Redesigning an antibody against the BAZ1A bromodomain

The target is the bromodomain of human BAZ1A: GGVHELSAFEQLVVELVRHDDSWPFLKLVSKIQVPDYYDIIKKPIALNIIREKVNKCEYKLASEFIDDIELMFSNCFEYNPRNTSEAKAGTRLQAFFHIQAQKL

The starting antibody Fv, numbered sequentially along each chain, is: VH: QVQLVESGGGVVQPGRSLRLSCAASGFTFSSYAMHWVRQAPGKGLEWVAVISYEGSDKYSVDSVKGRFTISRDNSKNTLFLQMNSLRAEDTAVYYCARIPYLSRGTYFDPWGQGTTVTVSS VL: QSVLTQPPSVSAAPGQKVTISCSGSSSNIGNEYVSWYQQLPGTAPKLLIYENNKRPSGIPDRFSGSKSGTSTTLGITGLQTGDEADYYCATWDDSLSGYVFGGGTKLTVL

Nothing here is measured experimentally; structures and binding effects alike are computational predictions.

In silico, VH p.Ser52Phe/VL p.Asp94Tyr should sharply lower affinity for the target. VH Ser52 originally rests against target Pro35, and VL Asp94 forms a salt bridge with target Lys27. With both replaced by aromatic rings, the antibody cannot be placed reliably. Crowding or the lost charge could be responsible, and the starting design remains the running best.

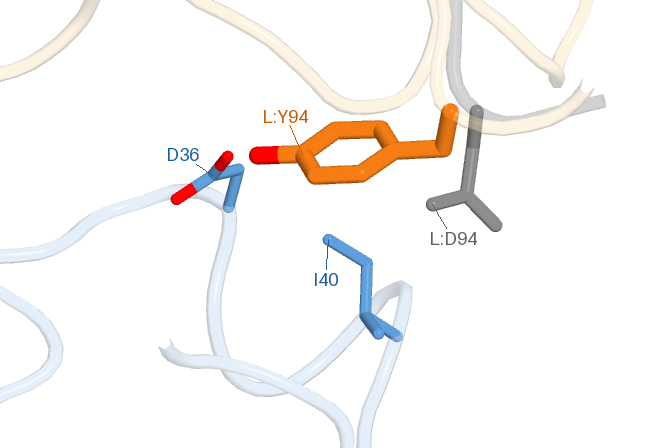
VL p.Asp94Tyr near target Asp36 and Ile40 (blue), with the old side chain gray, the new one orange and the old binder overlaid on the new pose. The close-ups each come from a single predicted structure, whose polar contacts are dashed; a bond that most other predictions lack is treated as absent in the text.

Given VH p.Glu54Arg/p.Leu102Tyr, predicted binding rises slightly. VH Glu54 sits near the similarly negative target Asp39, so arginine may relieve repulsion, though it only grazes that residue. In CDR-H3, VH Tyr102 lies against target Pro81, whereas leucine makes a backbone hydrogen bond to target Tyr79. Despite some lost contacts nearby, this candidate becomes the running best.

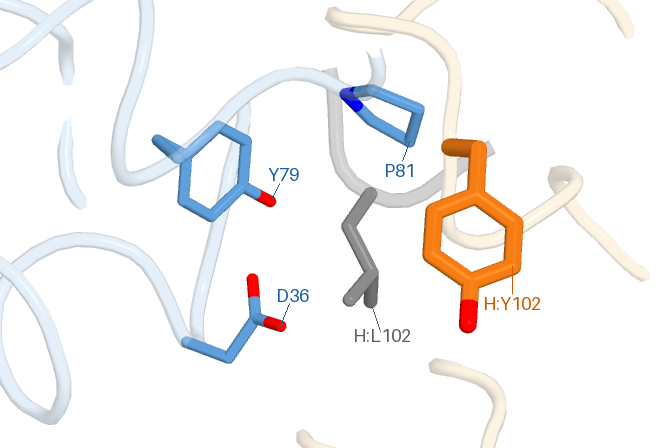
VH p.Leu102Tyr with target Asp36, Tyr79 and Pro81.

Our model estimates that VH p.Arg54Glu/p.Arg104Leu diminishes binding. VH Arg104 nestles against target Pro24, Val29 and Glu86 and hydrogen-bonds to the Pro24 backbone. Leucine still meets target Glu86 and gains a backbone bond to Gln33, but no longer reaches Pro24 or Val29. VH Glu54 finds no lasting partner, and neither swap is kept.

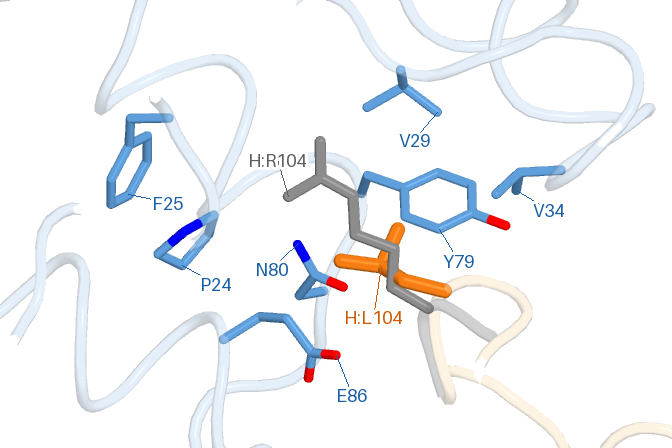
VH p.Arg104Leu among target Pro24, Val29, Tyr79 and Glu86.

Against the running best, the VH p.Arg54Glu/p.Arg104Met candidate roughly ties on predicted affinity. It differs from the previous candidate only at VH 104, so methionine outperforms leucine there. Its longer, flexible side chain touches target Val29, Tyr37, Tyr79 and Glu86, suggesting that this pocket rewards reach. The running best is unchanged.

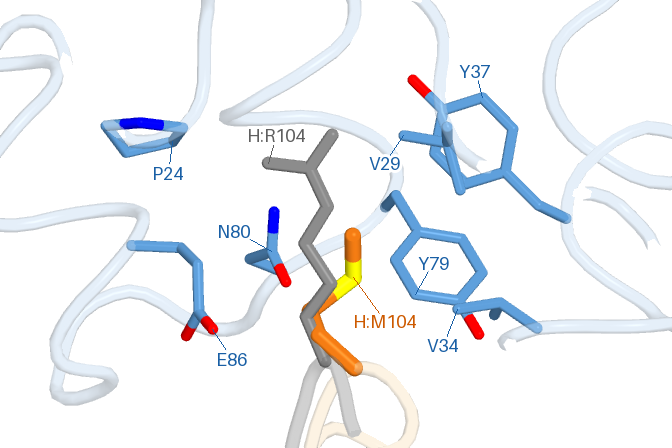
VH p.Arg104Met among target Val29, Tyr37, Tyr79 and Glu86.

Given VH p.Arg54Ser/p.Ser56Lys/VL p.Tyr33Phe/p.Ser97Asp, the candidate is expected to surpass the running best in binding. VH Ser54 makes no stable contact, but VH Lys56 adds a salt bridge to target Asp39, perhaps placing the positive charge more usefully. VL Phe33 stays against target Trp23 and also meets Ser85, while VL Asp97 settles onto target Ile32. All four swaps carry forward and share the credit.

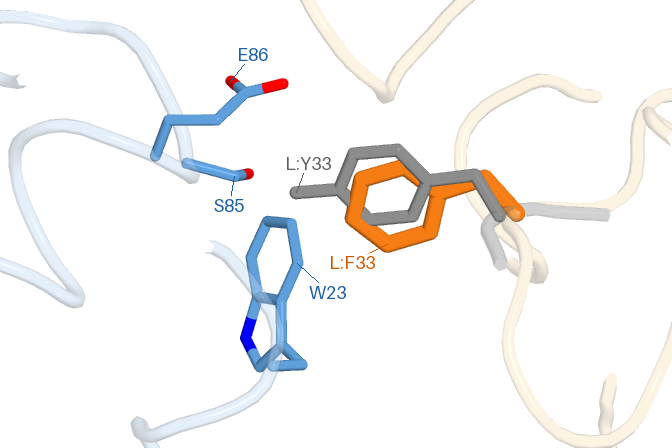
VL p.Tyr33Phe with target Trp23, Ser85 and Glu86.

Under VH p.Ser52Glu/p.Tyr101Val/p.Gly105Asn/VL p.Asp94Ala, modelled binding is essentially unaffected. VH Glu52 still meets target Pro35, VH Val101 drops a faint contact with target Pro81, and VH Asn105 skims target Glu86 as glycine does. VL Ala94 forfeits the salt bridge to target Lys27, possibly offset by gains such as a hydrogen bond from VH Tyr53 to target Asp39. The swaps are set aside.

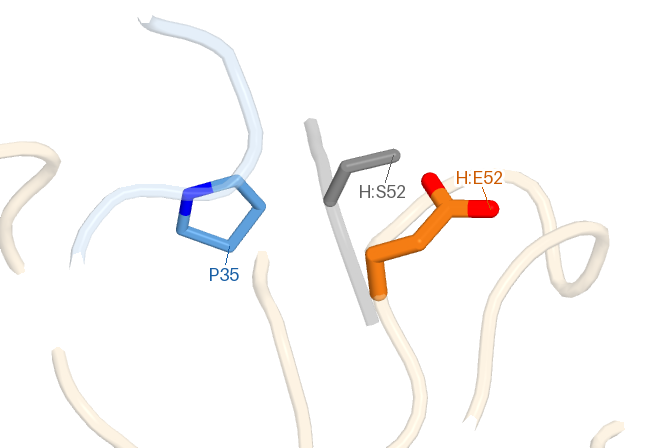
VH p.Ser52Glu beside target Pro35.

In silico, VH p.Ser54Glu/VL p.Phe33Tyr/p.Asp97Ser should lower affinity. The VL reversions give up packing against target Ser85 and loosen contact with Ile32, while VH Glu54 engages nothing steadily. VH Lys56 is still present, so at least one of these three positions apparently matters too. The running best stands.

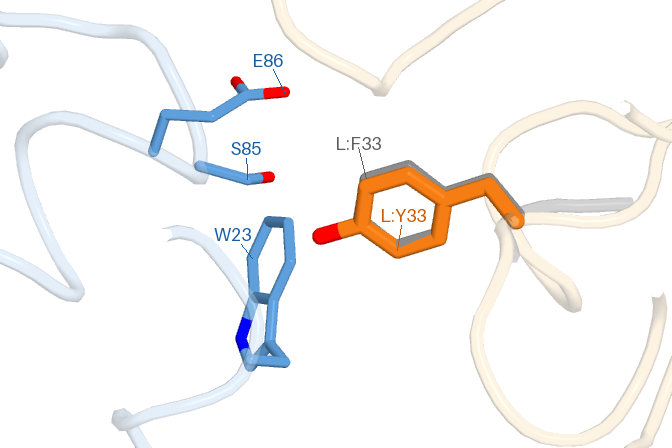
VL p.Phe33Tyr with target Trp23, Ser85 and Glu86.

Given VH p.Ala33Trp/p.Lys56Asn/VL p.Lys54Glu/p.Trp92Thr, predicted binding drops steeply. Every replaced residue has a target partner: Pro35 for VH Ala33, Asp39 for VH Lys56, Ser85 for VL Lys54, and Ile32 and Gln33 for VL Trp92. The new complex is too uncertain to assign blame, and the candidate is discarded.

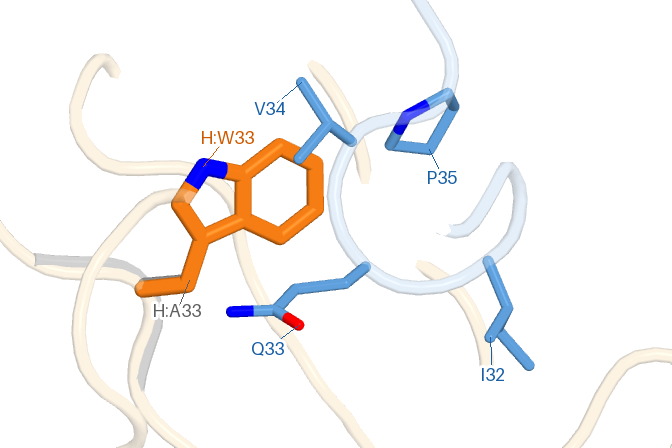
VH p.Ala33Trp near target Ile32 through Pro35, with the old binder overlaid on the new pose.

Our model estimates that VH p.Ile99Lys/p.Tyr101Ser/p.Gly105Ala/VL p.Asn52Thr/p.Gly98Ala boosts binding. The new VH residues only brush the target, around Gln33, Tyr79, Pro81 and Glu86, and the VL pair makes no stable contact. Elsewhere, backbone hydrogen bonds form from VH Tyr53 to target Asp36 and from VH Ser103 to target Asn80, while VH Arg104 loses its bond to target Trp23. CDR-H3 may be settling into a better shape, and all five swaps are kept.

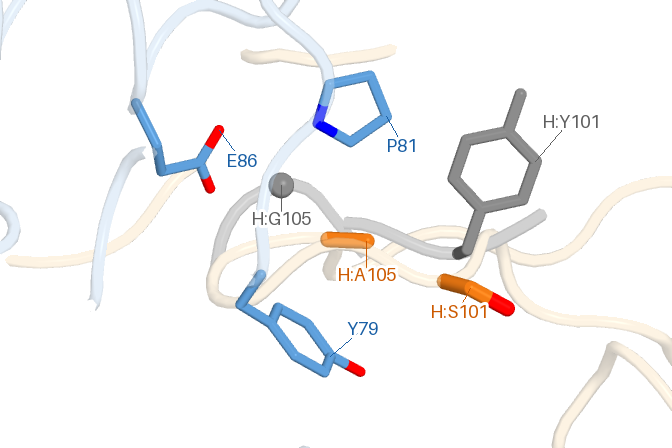
VH p.Tyr101Ser/p.Gly105Ala with target Tyr79, Pro81 and Glu86.

Against the running best, the VH p.Tyr59Ile candidate loses heavily on predicted affinity. This CDR-H2 tyrosine spans target Lys31 and Ile32, whereas isoleucine reaches only Ile32. Contacts shift elsewhere too, with VH Val50 leaving target Pro35. The broad ring probably helps seat this target loop, and it stays.

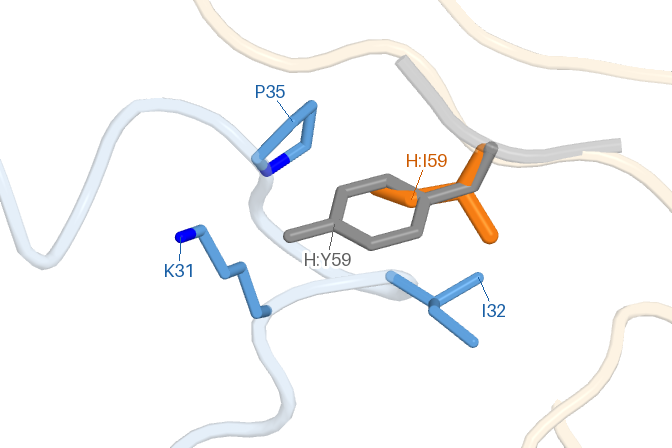
VH p.Tyr59Ile with target Lys31, Ile32 and Pro35.

Given VH p.His35Tyr/VL p.Thr52Asn, the candidate is expected to fall short of the running best in binding. Neither old residue steadily touches the target, and of the new ones only VH Tyr35 grazes it, at Gln33. CDR-H2 gains some contacts, but VH Tyr102 and Ser103 lose their packing against target Thr84 and Tyr79. The larger ring may displace neighbouring loops, and both swaps are dropped.

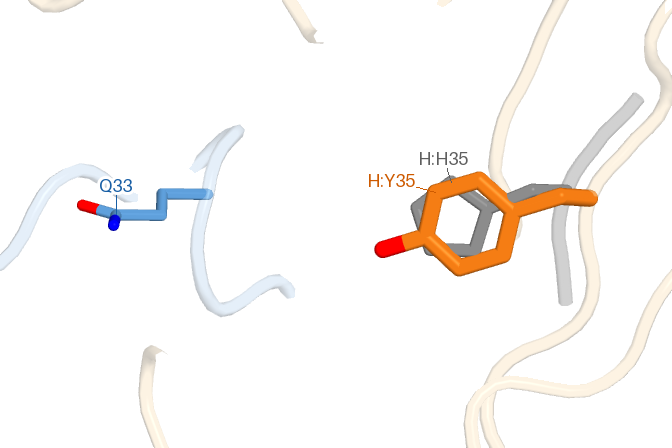
VH p.His35Tyr beside target Gln33.

Under VH p.Tyr107Trp/VL p.Glu32His/p.Ser35Ala, computed binding is better. The contacts do not explain why. In CDR-L1, VL Glu32 has a salt bridge to target Lys27 and a hydrogen bond to Gln33, yet histidine merely skims Gln33. The other two positions lack stable target contacts before and after. This candidate becomes the running best.

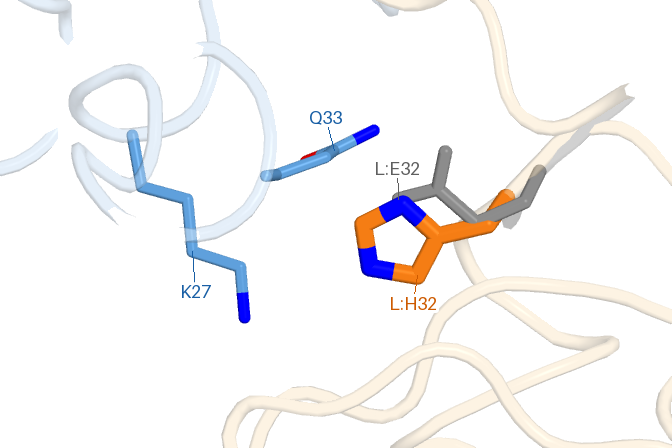
VL p.Glu32His with target Lys27 and Gln33.

In silico, VH p.Ala105His should greatly lower affinity. In the running best, VH Ala105 makes a backbone hydrogen bond to target Gln33. Histidine instead engages target Trp23 and Glu86, while VH Lys56 loses its salt bridge to target Asp39 and VH Ala33 leaves target Pro35. The added bulk may shift the whole antibody, and alanine stays.

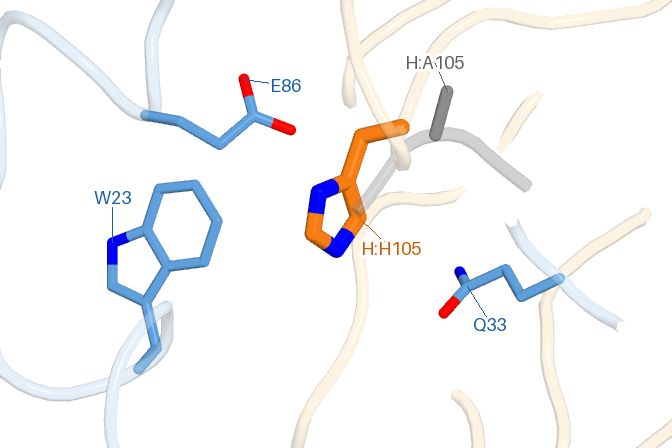
VH p.Ala105His with target Trp23, Gln33 and Glu86.

Given VL p.Thr52Asn, predicted binding stays about level. Neither side chain engages the target from this CDR-L2 position. That points to the tyrosine as the likely problem in the earlier VH p.His35Tyr/VL p.Thr52Asn candidate. The running best keeps threonine.

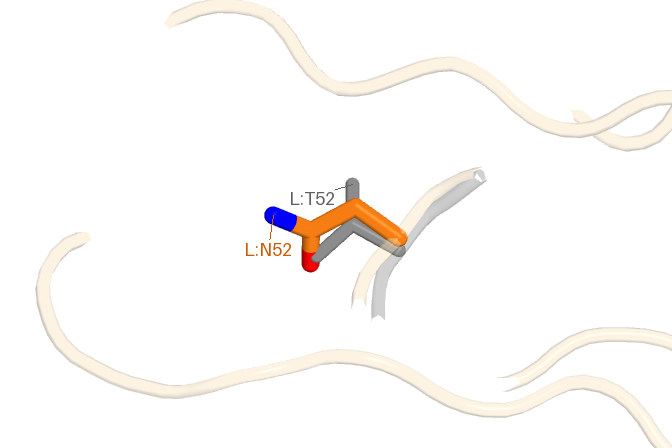
VL p.Thr52Asn, with no target residue near enough to draw.

Our model estimates that VH p.Trp107His/VL p.Ala35Ser/p.Thr52Asn leaves binding about the same. None of these positions steadily contacts the target in either form, though VL Asp97 loses a hydrogen bond to target Ser30. VH Trp107 and VL Ala35 therefore look replaceable, hinting without proof that VL His32 contributes to their shared gain. The running best holds.

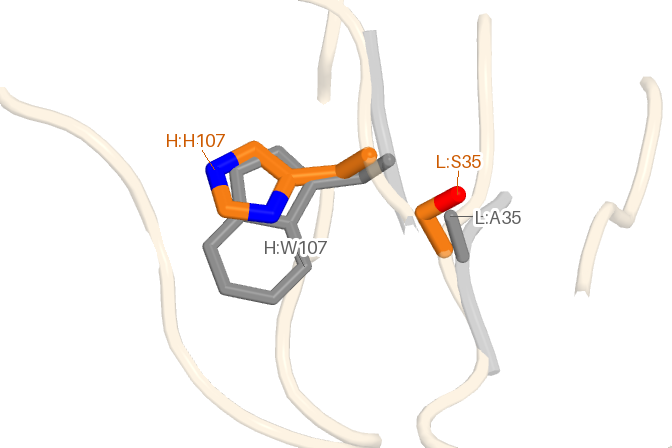
VH p.Trp107His/VL p.Ala35Ser, with no target residue near enough to draw.

Against the running best, the VH p.Ser52Met/p.Ser54Lys candidate loses on predicted affinity. VH Met52 keeps contact with target Pro35 and adds Asp36, while VH Lys54 loses serine's light touch on target Asp36 and Asp39. VH Tyr53 lets go of target Asp36, and the negatively charged VH Asp57 approaches it instead. Crowding and repulsion may outweigh the extra packing, and the swaps are not kept.

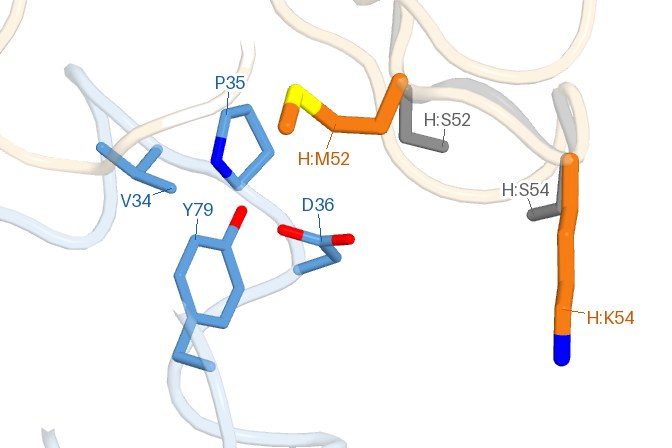
VH p.Ser52Met/p.Ser54Lys near target Val34, Pro35, Asp36 and Tyr79, with the old binder overlaid on the new pose.

The overall best is the candidate that adds VH p.Tyr107Trp/VL p.Glu32His/p.Ser35Ala to the swaps kept before it. It has a confidently modelled interface and is predicted to bind far better than the start.

Its sequence is: VH: QVQLVESGGGVVQPGRSLRLSCAASGFTFSSYAMHWVRQAPGKGLEWVAVISYSGKDKYSVDSVKGRFTISRDNSKNTLFLQMNSLRAEDTAVYYCARKPSYSRATWFDPWGQGTTVTVSS VL: QSVLTQPPSVSAAPGQKVTISCSGSSSNIGNHFVAWYQQLPGTAPKLLIYETNKRPSGIPDRFSGSKSGTSTTLGITGLQTGDEADYYCATWDDSLDAYVFGGGTKLTVL

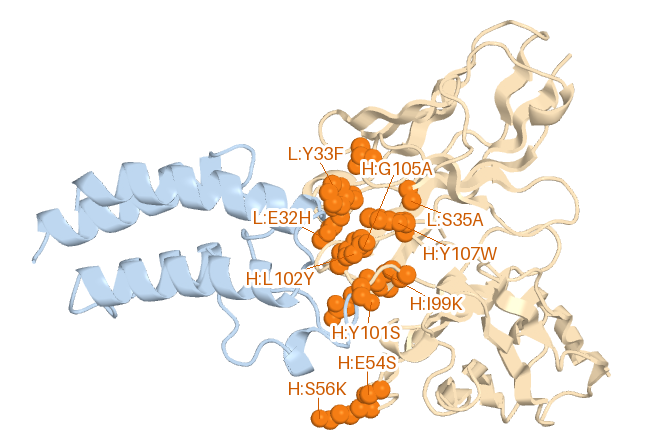
The final complex, with the target pale blue, the binder pale orange and side chains that differ from the start as orange spheres.

The predictions favor a binder that cradles the target loop from Lys31 to Asp36. Aromatic VH Tyr53, VH Tyr59, VL Trp92 and VL Tyr99 line it, with the clearest evidence for VH Tyr59, while small VH Ala33 and Ser52 sit against target Pro35. In CDR-H3, they favor a long, flexible side chain at VH 104, arginine or methionine, reaching target Val29 and Glu86. Beside it, VH Ser103 bonds to target Asn80 and VH Tyr102 covers target Pro81.

Around this core, the favored design sets VH Lys56 opposite target Asp39, VL Phe33 against target Trp23 and VL Asp97 by target Ile32, though these are tested only in groups. The predictions argue against isoleucine at VH 59, leucine at VH 104 and histidine at VH 105, and less certainly against large hydrophobic residues at VH 33, 35 and 52. They tend to disfavor a new contact that comes at the cost of the antibody's fit around target Pro35.